Biochemist: The target is a dodecin family protein from Natrialbaceae, possibly just one domain of it, and the design is a 94-residue minibinder.

Target sequence: MTAVKVIRVMGTSEESWEDAAHEAFREASQSVDDISGIRVENWTANVEDDEIVQYKATTEITFPVEH

Starting design: DEEASSKNSGGLKFYMDEDTLYIQFGGLSKSLAKRAIKEFFASNKKFLADNGFDFDDDVIDDIAEEAVDAIDDGDAKEFEIWKDKNNKLRVRKR

Here is the predicted structure of the unmutated complex.
Amino acid sequence: MTAVKVIRVMGTSEESWEDAAHEAFREASQSVDDISGIRVENWTANVEDDEIVQYKATTEITFPVEH
Amino acid sequence: DEEASSKNSGGLKFYMDEDTLYIQFGGLSKSLAKRAIKEFFASNKKFLADNGFDFDDDVIDDIAEEAVDAIDDGDAKEFEIWKDKNNKLRVRKR
Repeated sequence: MTAVKVIRVMGTSEESWEDAAHEAFREASQSVDDISGIRVENWTANVEDDEIVQYKATTEITFPVEH
Repeated sequence: DEEASSKNSGGLKFYMDEDTLYIQFGGLSKSLAKRAIKEFFASNKKFLADNGFDFDDDVIDDIAEEAVDAIDDGDAKEFEIWKDKNNKLRVRKR
């Protein structure tokens, strides 16, 4: 039987929410080789002086667990 | 507390349930809110479409203008966006 594991990783970027999610995936890829899915739980941002200065994406990253 | 430390920055958060996209904001200028909403949909267009939120630019503009109107009202902080049984996008302010 194959189970899946879900881990929660937050990525950040000064460029975009898409890049923030990619950073989360990249961080997870350093520990996990067989990522099968990624779902963004939420997107947030830090704002200063009427500008977004940091984009954030909190992700759930799914991968299979084998015996 | 974590809540106290967040008082001096604008609030902007997007998240989704199984069927509903939520947009929370507060303390943003109208210009920033409009731009941020458009950036969010542009940045995540494929992901959102894969999750049932296939929005064209006209719908995104309407959502951005709802946010501007909410800021003019002074206190509306959250939208719910979902598709009904006819695949029509619906927006509700909470």

How does the binder sit?

Structural biologist: The structures and the effects on binding are all computed, not measured. The binder's first strand lies along a target strand, with binder Phe14 making a backbone hydrogen bond to target Trp43. Binder Phe14 and Phe40, from the second helix, both rest against target Trp17 and Trp43. Elsewhere on that helix, Leu32 meets target Val47 and Asp50, Arg35 forms a salt bridge with target Glu51, and Phe47 touches target Val40 and Trp43.

Biochemist: The first candidate combines p.Gly10Pro, p.Ser29Thr and p.Lys34Arg. The binder's loop residue Ser29 hydrogen-bonds to target Asp50, while its Gly10, in a loop, and Lys34, in the second helix, have no stable contact. What happens?

Structural biologist: The set is predicted to strengthen binding and becomes the incumbent, the design that further substitutions build on. Pro10 rests against target Val47, Thr29 keeps the hydrogen bond and adds packing against target Asp50, and Arg34 has no steady partner. The extra packing may explain the gain, but no single substitution can take the credit.

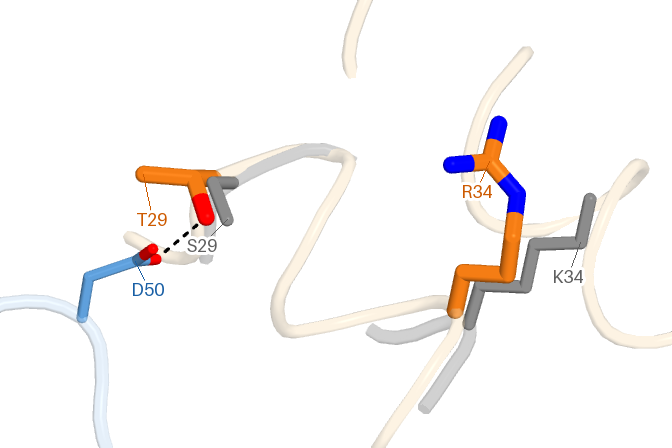
Binder p.Ser29Thr and p.Lys34Arg with target Asp50, showing old side chains in gray, new ones in orange and target residues in blue. Here and below, any dashes link polar atoms that lie close in one sampled model; the text follows the consensus of the predictions, so the two can differ.

Biochemist: Binder Ser43, in the second helix, hydrogen-bonds to the backbone of target Trp17 and Glu18. What does p.Ser43Phe do?

Structural biologist: It is computed to be unfavorable, so serine stays. The ring lies against target Ser16, Trp17 and Tyr55, but the hydrogen bonds are gone. Backbone polar groups need partners when covered, and added bulk apparently cannot replace the hydroxyl.

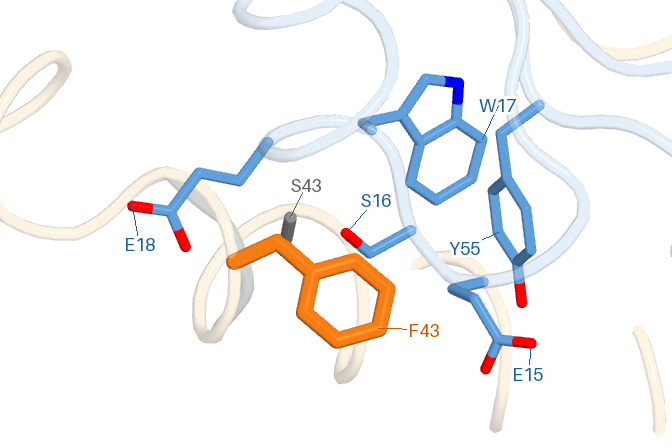
Binder p.Ser43Phe with target Ser16, Trp17, Glu18 and Tyr55.

Biochemist: What about p.Glu2Asp, in the binder's first helix, where the glutamate has no lasting contact with the target?

Structural biologist: Predicted binding is essentially unchanged, and the incumbent stands. Aspartate keeps the charge and likewise finds no stable partner.

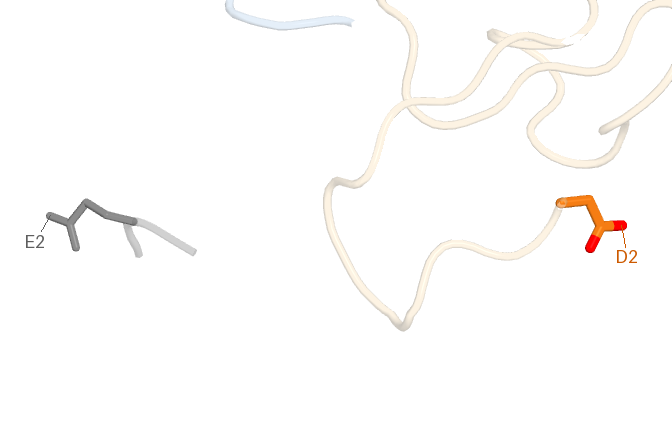
Binder p.Glu2Asp, with the old binder laid onto the new pose and no target residue near enough to draw.

Biochemist: Binder Phe40 touches target Trp17 and Trp43. How does p.Phe40Val fare?

Structural biologist: It is predicted to weaken binding and is dropped. Valine reaches target Trp17 but loses Trp43. Binder Leu12 gains a backbone hydrogen bond with target Ala45, and binder Glu39 settles against target Trp17 and Tyr55, yet these seem not to make up for a ring spanning both tryptophans.

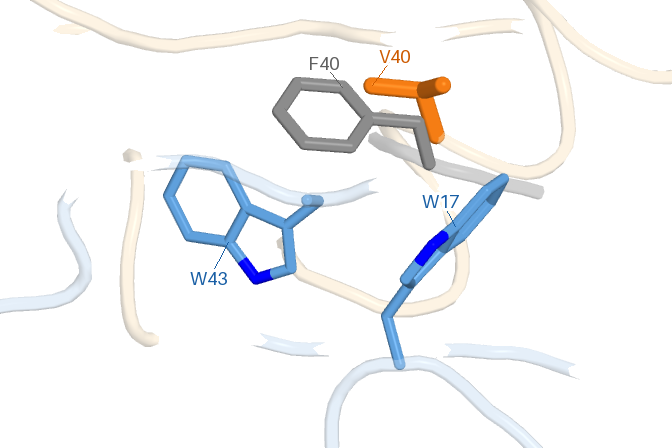
Binder p.Phe40Val with target Trp17 and Trp43.

Biochemist: In the incumbent, Leu32 nestles against target Val47, Asp50 and Ile52. What comes of p.Leu32Glu?

Structural biologist: It is computed to be strongly unfavorable, so leucine remains. Glutamate still touches target Val47 and Asp50 and hydrogen-bonds to the latter's backbone, but it loses Ile52 and brings its negative charge close to that of Asp50. Binder Thr29 also lets go of that aspartate. Repulsion and lost hydrophobic contact probably outweigh the gains elsewhere: backbone hydrogen bonds from binder Pro10 and Leu12 to target Val47 and Ala45, respectively, and contact between binder Leu28 and target Val47.

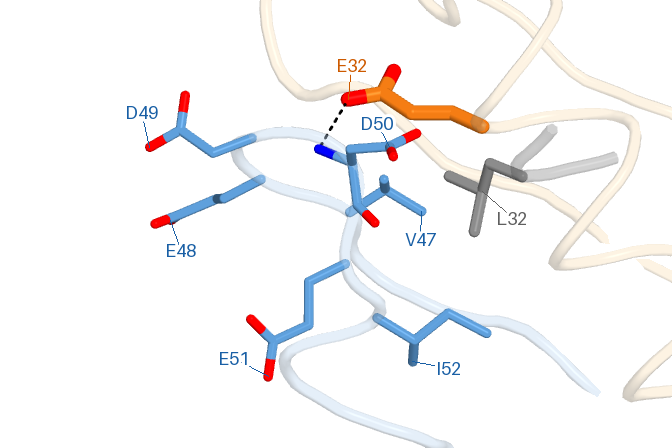
Binder p.Leu32Glu with the target stretch from Val47 to Ile52, including Asp50.

Biochemist: Binder Leu28, in a loop, only grazes target Val47. And with p.Leu28His?

Structural biologist: Binding is predicted to weaken, and the incumbent holds. Histidine makes fuller contact with target Val47, while binder Pro10 loses its own. The candidate may be trading a useful nonpolar contact for a more polar one.

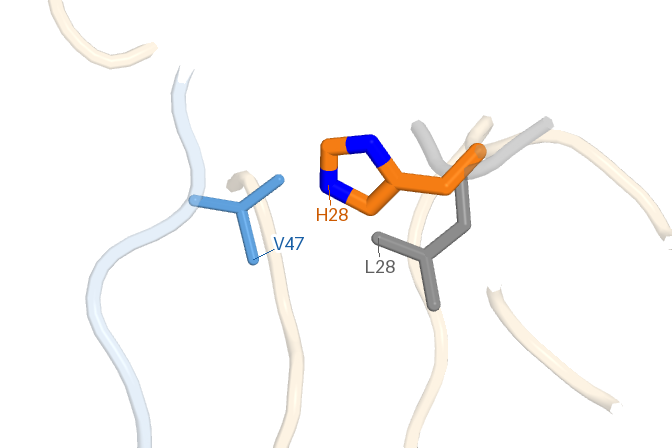
Binder p.Leu28His with target Val47.

Biochemist: Binder Phe14 lies against target Trp17 and Trp43 and pairs with the latter's backbone. What is the effect of p.Phe14Leu?

Structural biologist: The substitution is computed to be unfavorable and is not kept. Leucine preserves the backbone hydrogen bond and the packing with target Trp43, but no longer reaches Trp17. That suggests the ring's reach matters beyond the strand pairing.

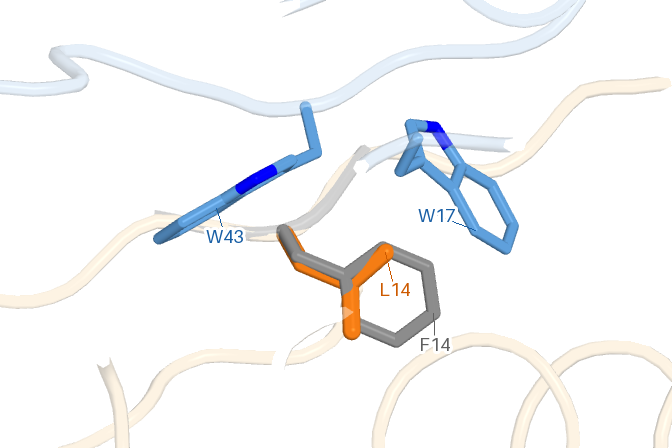
Binder p.Phe14Leu with target Trp17 and Trp43.

Biochemist: Next come p.Glu2Asp, p.Leu12Ile and p.Phe47Trp together. Binder Glu2 has no steady partner, Leu12 in the first strand touches target Trp17, and Phe47 touches target Trp43. What is the result?

Structural biologist: The combination is computed to be about neutral and is not carried forward. Ile12 and Trp47 keep those contacts and Asp2 gains none, though binder Met16 loses touch with target Trp43. Similar side chains appear to do similar work, although opposing effects could cancel.

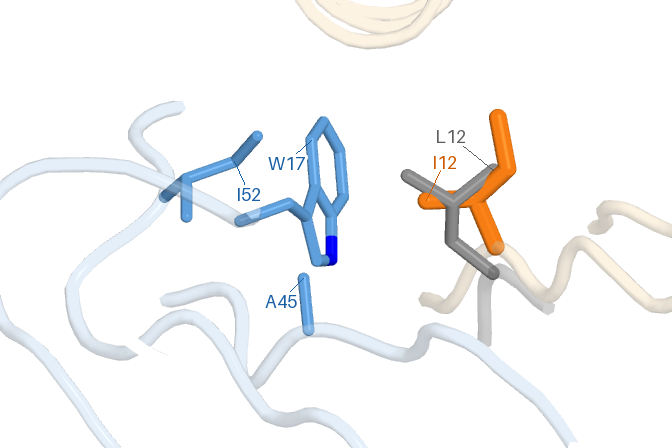
Binder p.Leu12Ile with target Trp17, Ala45 and Ile52.

Biochemist: How about p.Leu32His, p.Ser43Asn and p.Asn44Asp, all in the second helix? Binder Leu32 contacts target Val47, Asp50 and Ile52; Ser43 bonds to the target backbone at Trp17 and Glu18; and Asn44 both touches and hydrogen-bonds to target Trp43.

Structural biologist: Together they are predicted to weaken binding greatly, and none is kept. The binder cannot be placed reliably, so its new contacts are unknown. Disturbing a hydrophobic patch and hydrogen-bonding sites at once may be too much, but the blame cannot be divided.

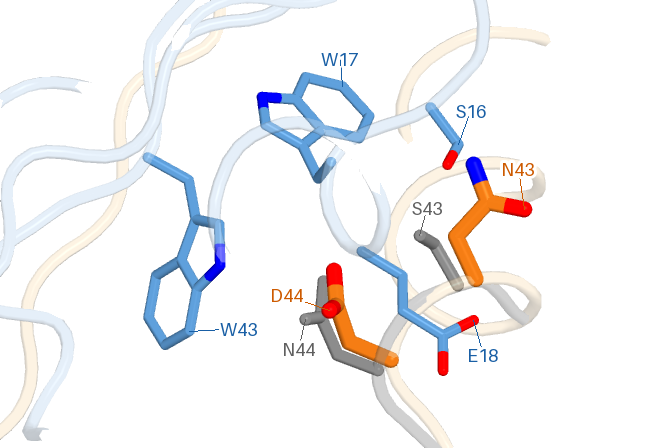
Binder p.Asn44Asp and p.Ser43Asn, laid onto the incumbent's pose, with target Ser16, Trp17, Glu18 and Trp43.

Biochemist: Another candidate carries p.Leu28Gln, p.Leu32Tyr and p.Phe40Thr. Binder Leu28 skims target Val47, Leu32 meets target Val47, Asp50 and Ile52, and Phe40 spans the target tryptophans. How does it compare?

Structural biologist: It is computed to be highly unfavorable, leaving the incumbent in place. No trustworthy arrangement emerges. Threonine is about the size of valine, so it may repeat the loss seen at binder position 40, though the other substitutions could contribute.

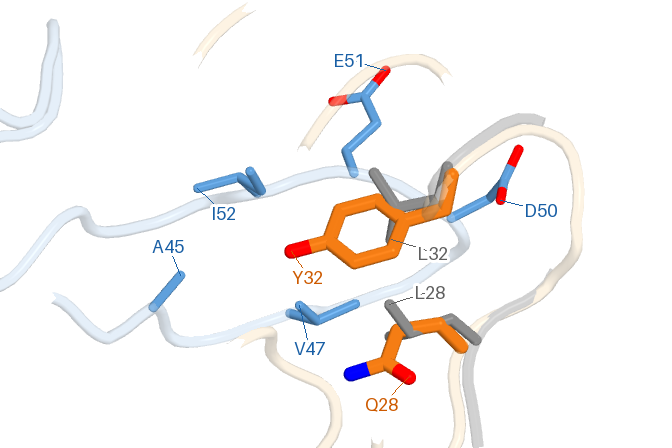
Binder p.Leu32Tyr and p.Leu28Gln, laid onto the incumbent's pose, with target Ala45, Val47, Asp50, Glu51 and Ile52.

Biochemist: From those same residues and contacts, what do p.Leu28Glu, p.Leu32Asp and p.Phe40Trp give?

Structural biologist: They are predicted to weaken binding sharply and are set aside. The placement is too uncertain to read contacts from. New acids near target Asp50 and Glu51 would plausibly be repelled, in line with p.Leu32Glu, and the tryptophan's own effect cannot be separated out.

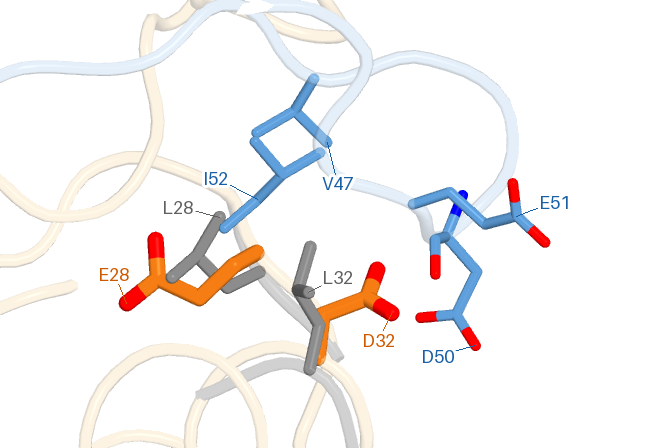
Binder p.Leu32Asp and p.Leu28Glu, laid onto the incumbent's pose, with target Val47, Asp50, Glu51 and Ile52.

Biochemist: Binder Lys13, in the first strand, lies across target Asn42 and Thr44. What does p.Lys13Gln do?

Structural biologist: It is computed to be unfavorable, so lysine stays. Glutamine touches the same residues, so the contacts do not explain the result. Losing a positive charge against an acidic target is one possibility.

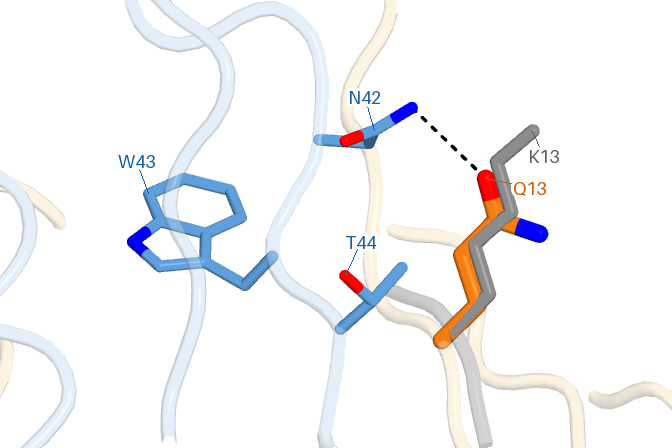
Binder p.Lys13Gln with target Asn42, Trp43 and Thr44.

Biochemist: Back at binder Phe14, with its strand pairing and its ring against target Trp17 and Trp43, what about p.Phe14Tyr?

Structural biologist: Binding is predicted to weaken greatly, and phenylalanine is retained. The model offers no dependable binding geometry. Tyrosine adds only a hydroxyl, so I infer a snug, nonpolar site that lacks either room or a partner for it.

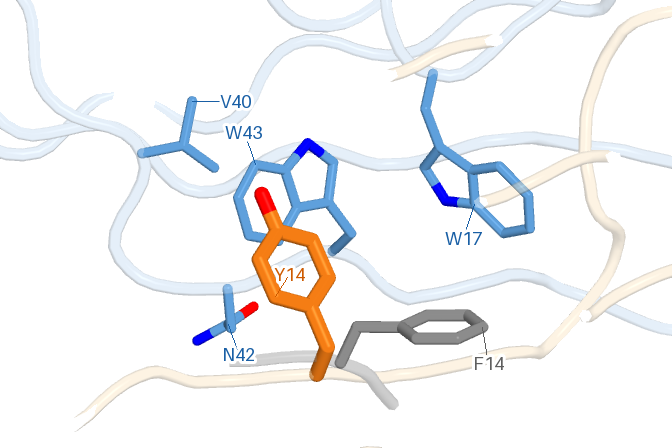
Binder p.Phe14Tyr, laid onto the incumbent's pose, with target Trp17, Val40, Asn42 and Trp43.

Biochemist: Binder Trp82, in the third strand, makes no consistent target contact. How does p.Trp82Gln fare?

Structural biologist: It is computed to be favorable, and this candidate becomes the incumbent. Glutamine has no consistent contact either, so the interface supplies no explanation. An indirect effect through the binder's own fold is conceivable.

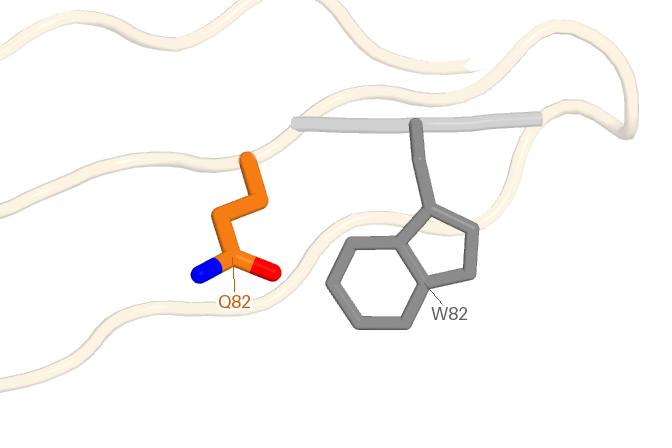
Binder p.Trp82Gln, with the old binder laid onto the new pose and no target residue near enough to draw.

Biochemist: Binder Glu78, on the same strand, also lacks a steady target contact. How does p.Glu78Leu fare?

Structural biologist: Against the new incumbent it is predicted to weaken binding, so glutamate stays. Leucine does not engage the target, and again the contacts leave the outcome unexplained.

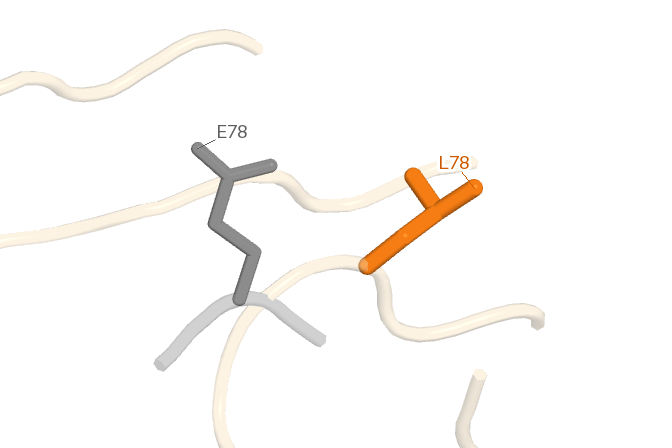
Binder p.Glu78Leu, with the old binder laid onto the new pose and no target residue within drawing range.

Biochemist: In this incumbent, Phe47 rests on target Val40 and Trp43. What does p.Phe47Trp do alone?

Structural biologist: Predicted binding stays about level, and the substitution is not adopted. Tryptophan touches the same target residues, suggesting that the larger ring fits but adds little.

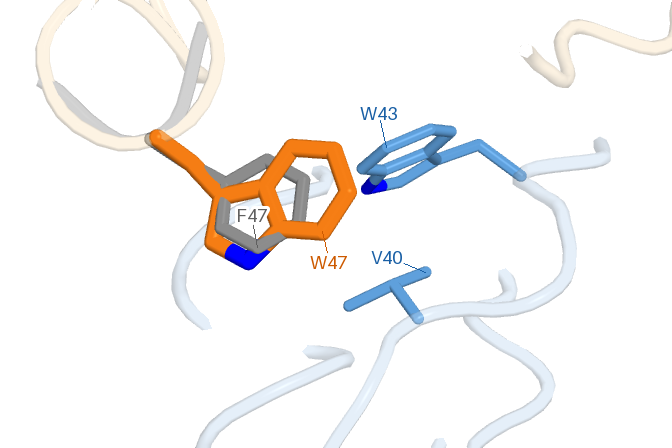
Binder p.Phe47Trp with target Val40 and Trp43.

Biochemist: Which design comes out best overall?

Structural biologist: The one carrying p.Gly10Pro, p.Ser29Thr, p.Lys34Arg and p.Trp82Gln. Together they are predicted to strengthen binding over the start, and the interface is modelled with confidence.

Final design: DEEASSKNSPGLKFYMDEDTLYIQFGGLTKSLARRAIKEFFASNKKFLADNGFDFDDDVIDDIAEEAVDAIDDGDAKEFEIQKDKNNKLRVRKR

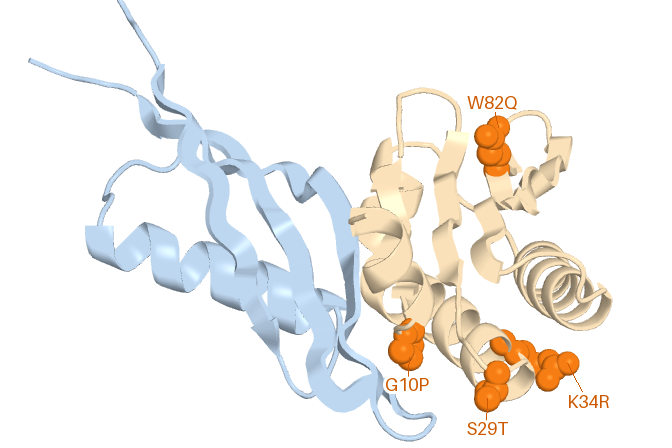
The final complex, with the target in pale blue, the binder in pale orange and side chains that differ from the start as orange spheres.

Biochemist: So what does this target want from a binder?

Structural biologist: The predictions favor a strand paired with the target backbone at Trp43, and phenylalanines at binder positions 14 and 40 that each span target Trp17 and Trp43. At binder position 47, either phenylalanine or tryptophan serves. They also favor leucines at binder positions 28 and 32 near target Val47, lysine at 13, and a small hydrogen-bonding serine at 43. Binder Pro10 and Thr29 add packing against target Val47 and Asp50, though they are supported only as part of a group.

Polar contacts complete the modelled interface: binder Arg35 now forms its salt bridge with target Asp50, and binder Glu39 and Asn44 hydrogen-bond to target Tyr55 and Trp43, respectively, although no candidate isolates their value. In the binder, the predictions argue against smaller side chains at 14 or 40, a ring hydroxyl at 14, a bulky ring at 43, and a negative charge at 32 beside target Asp50.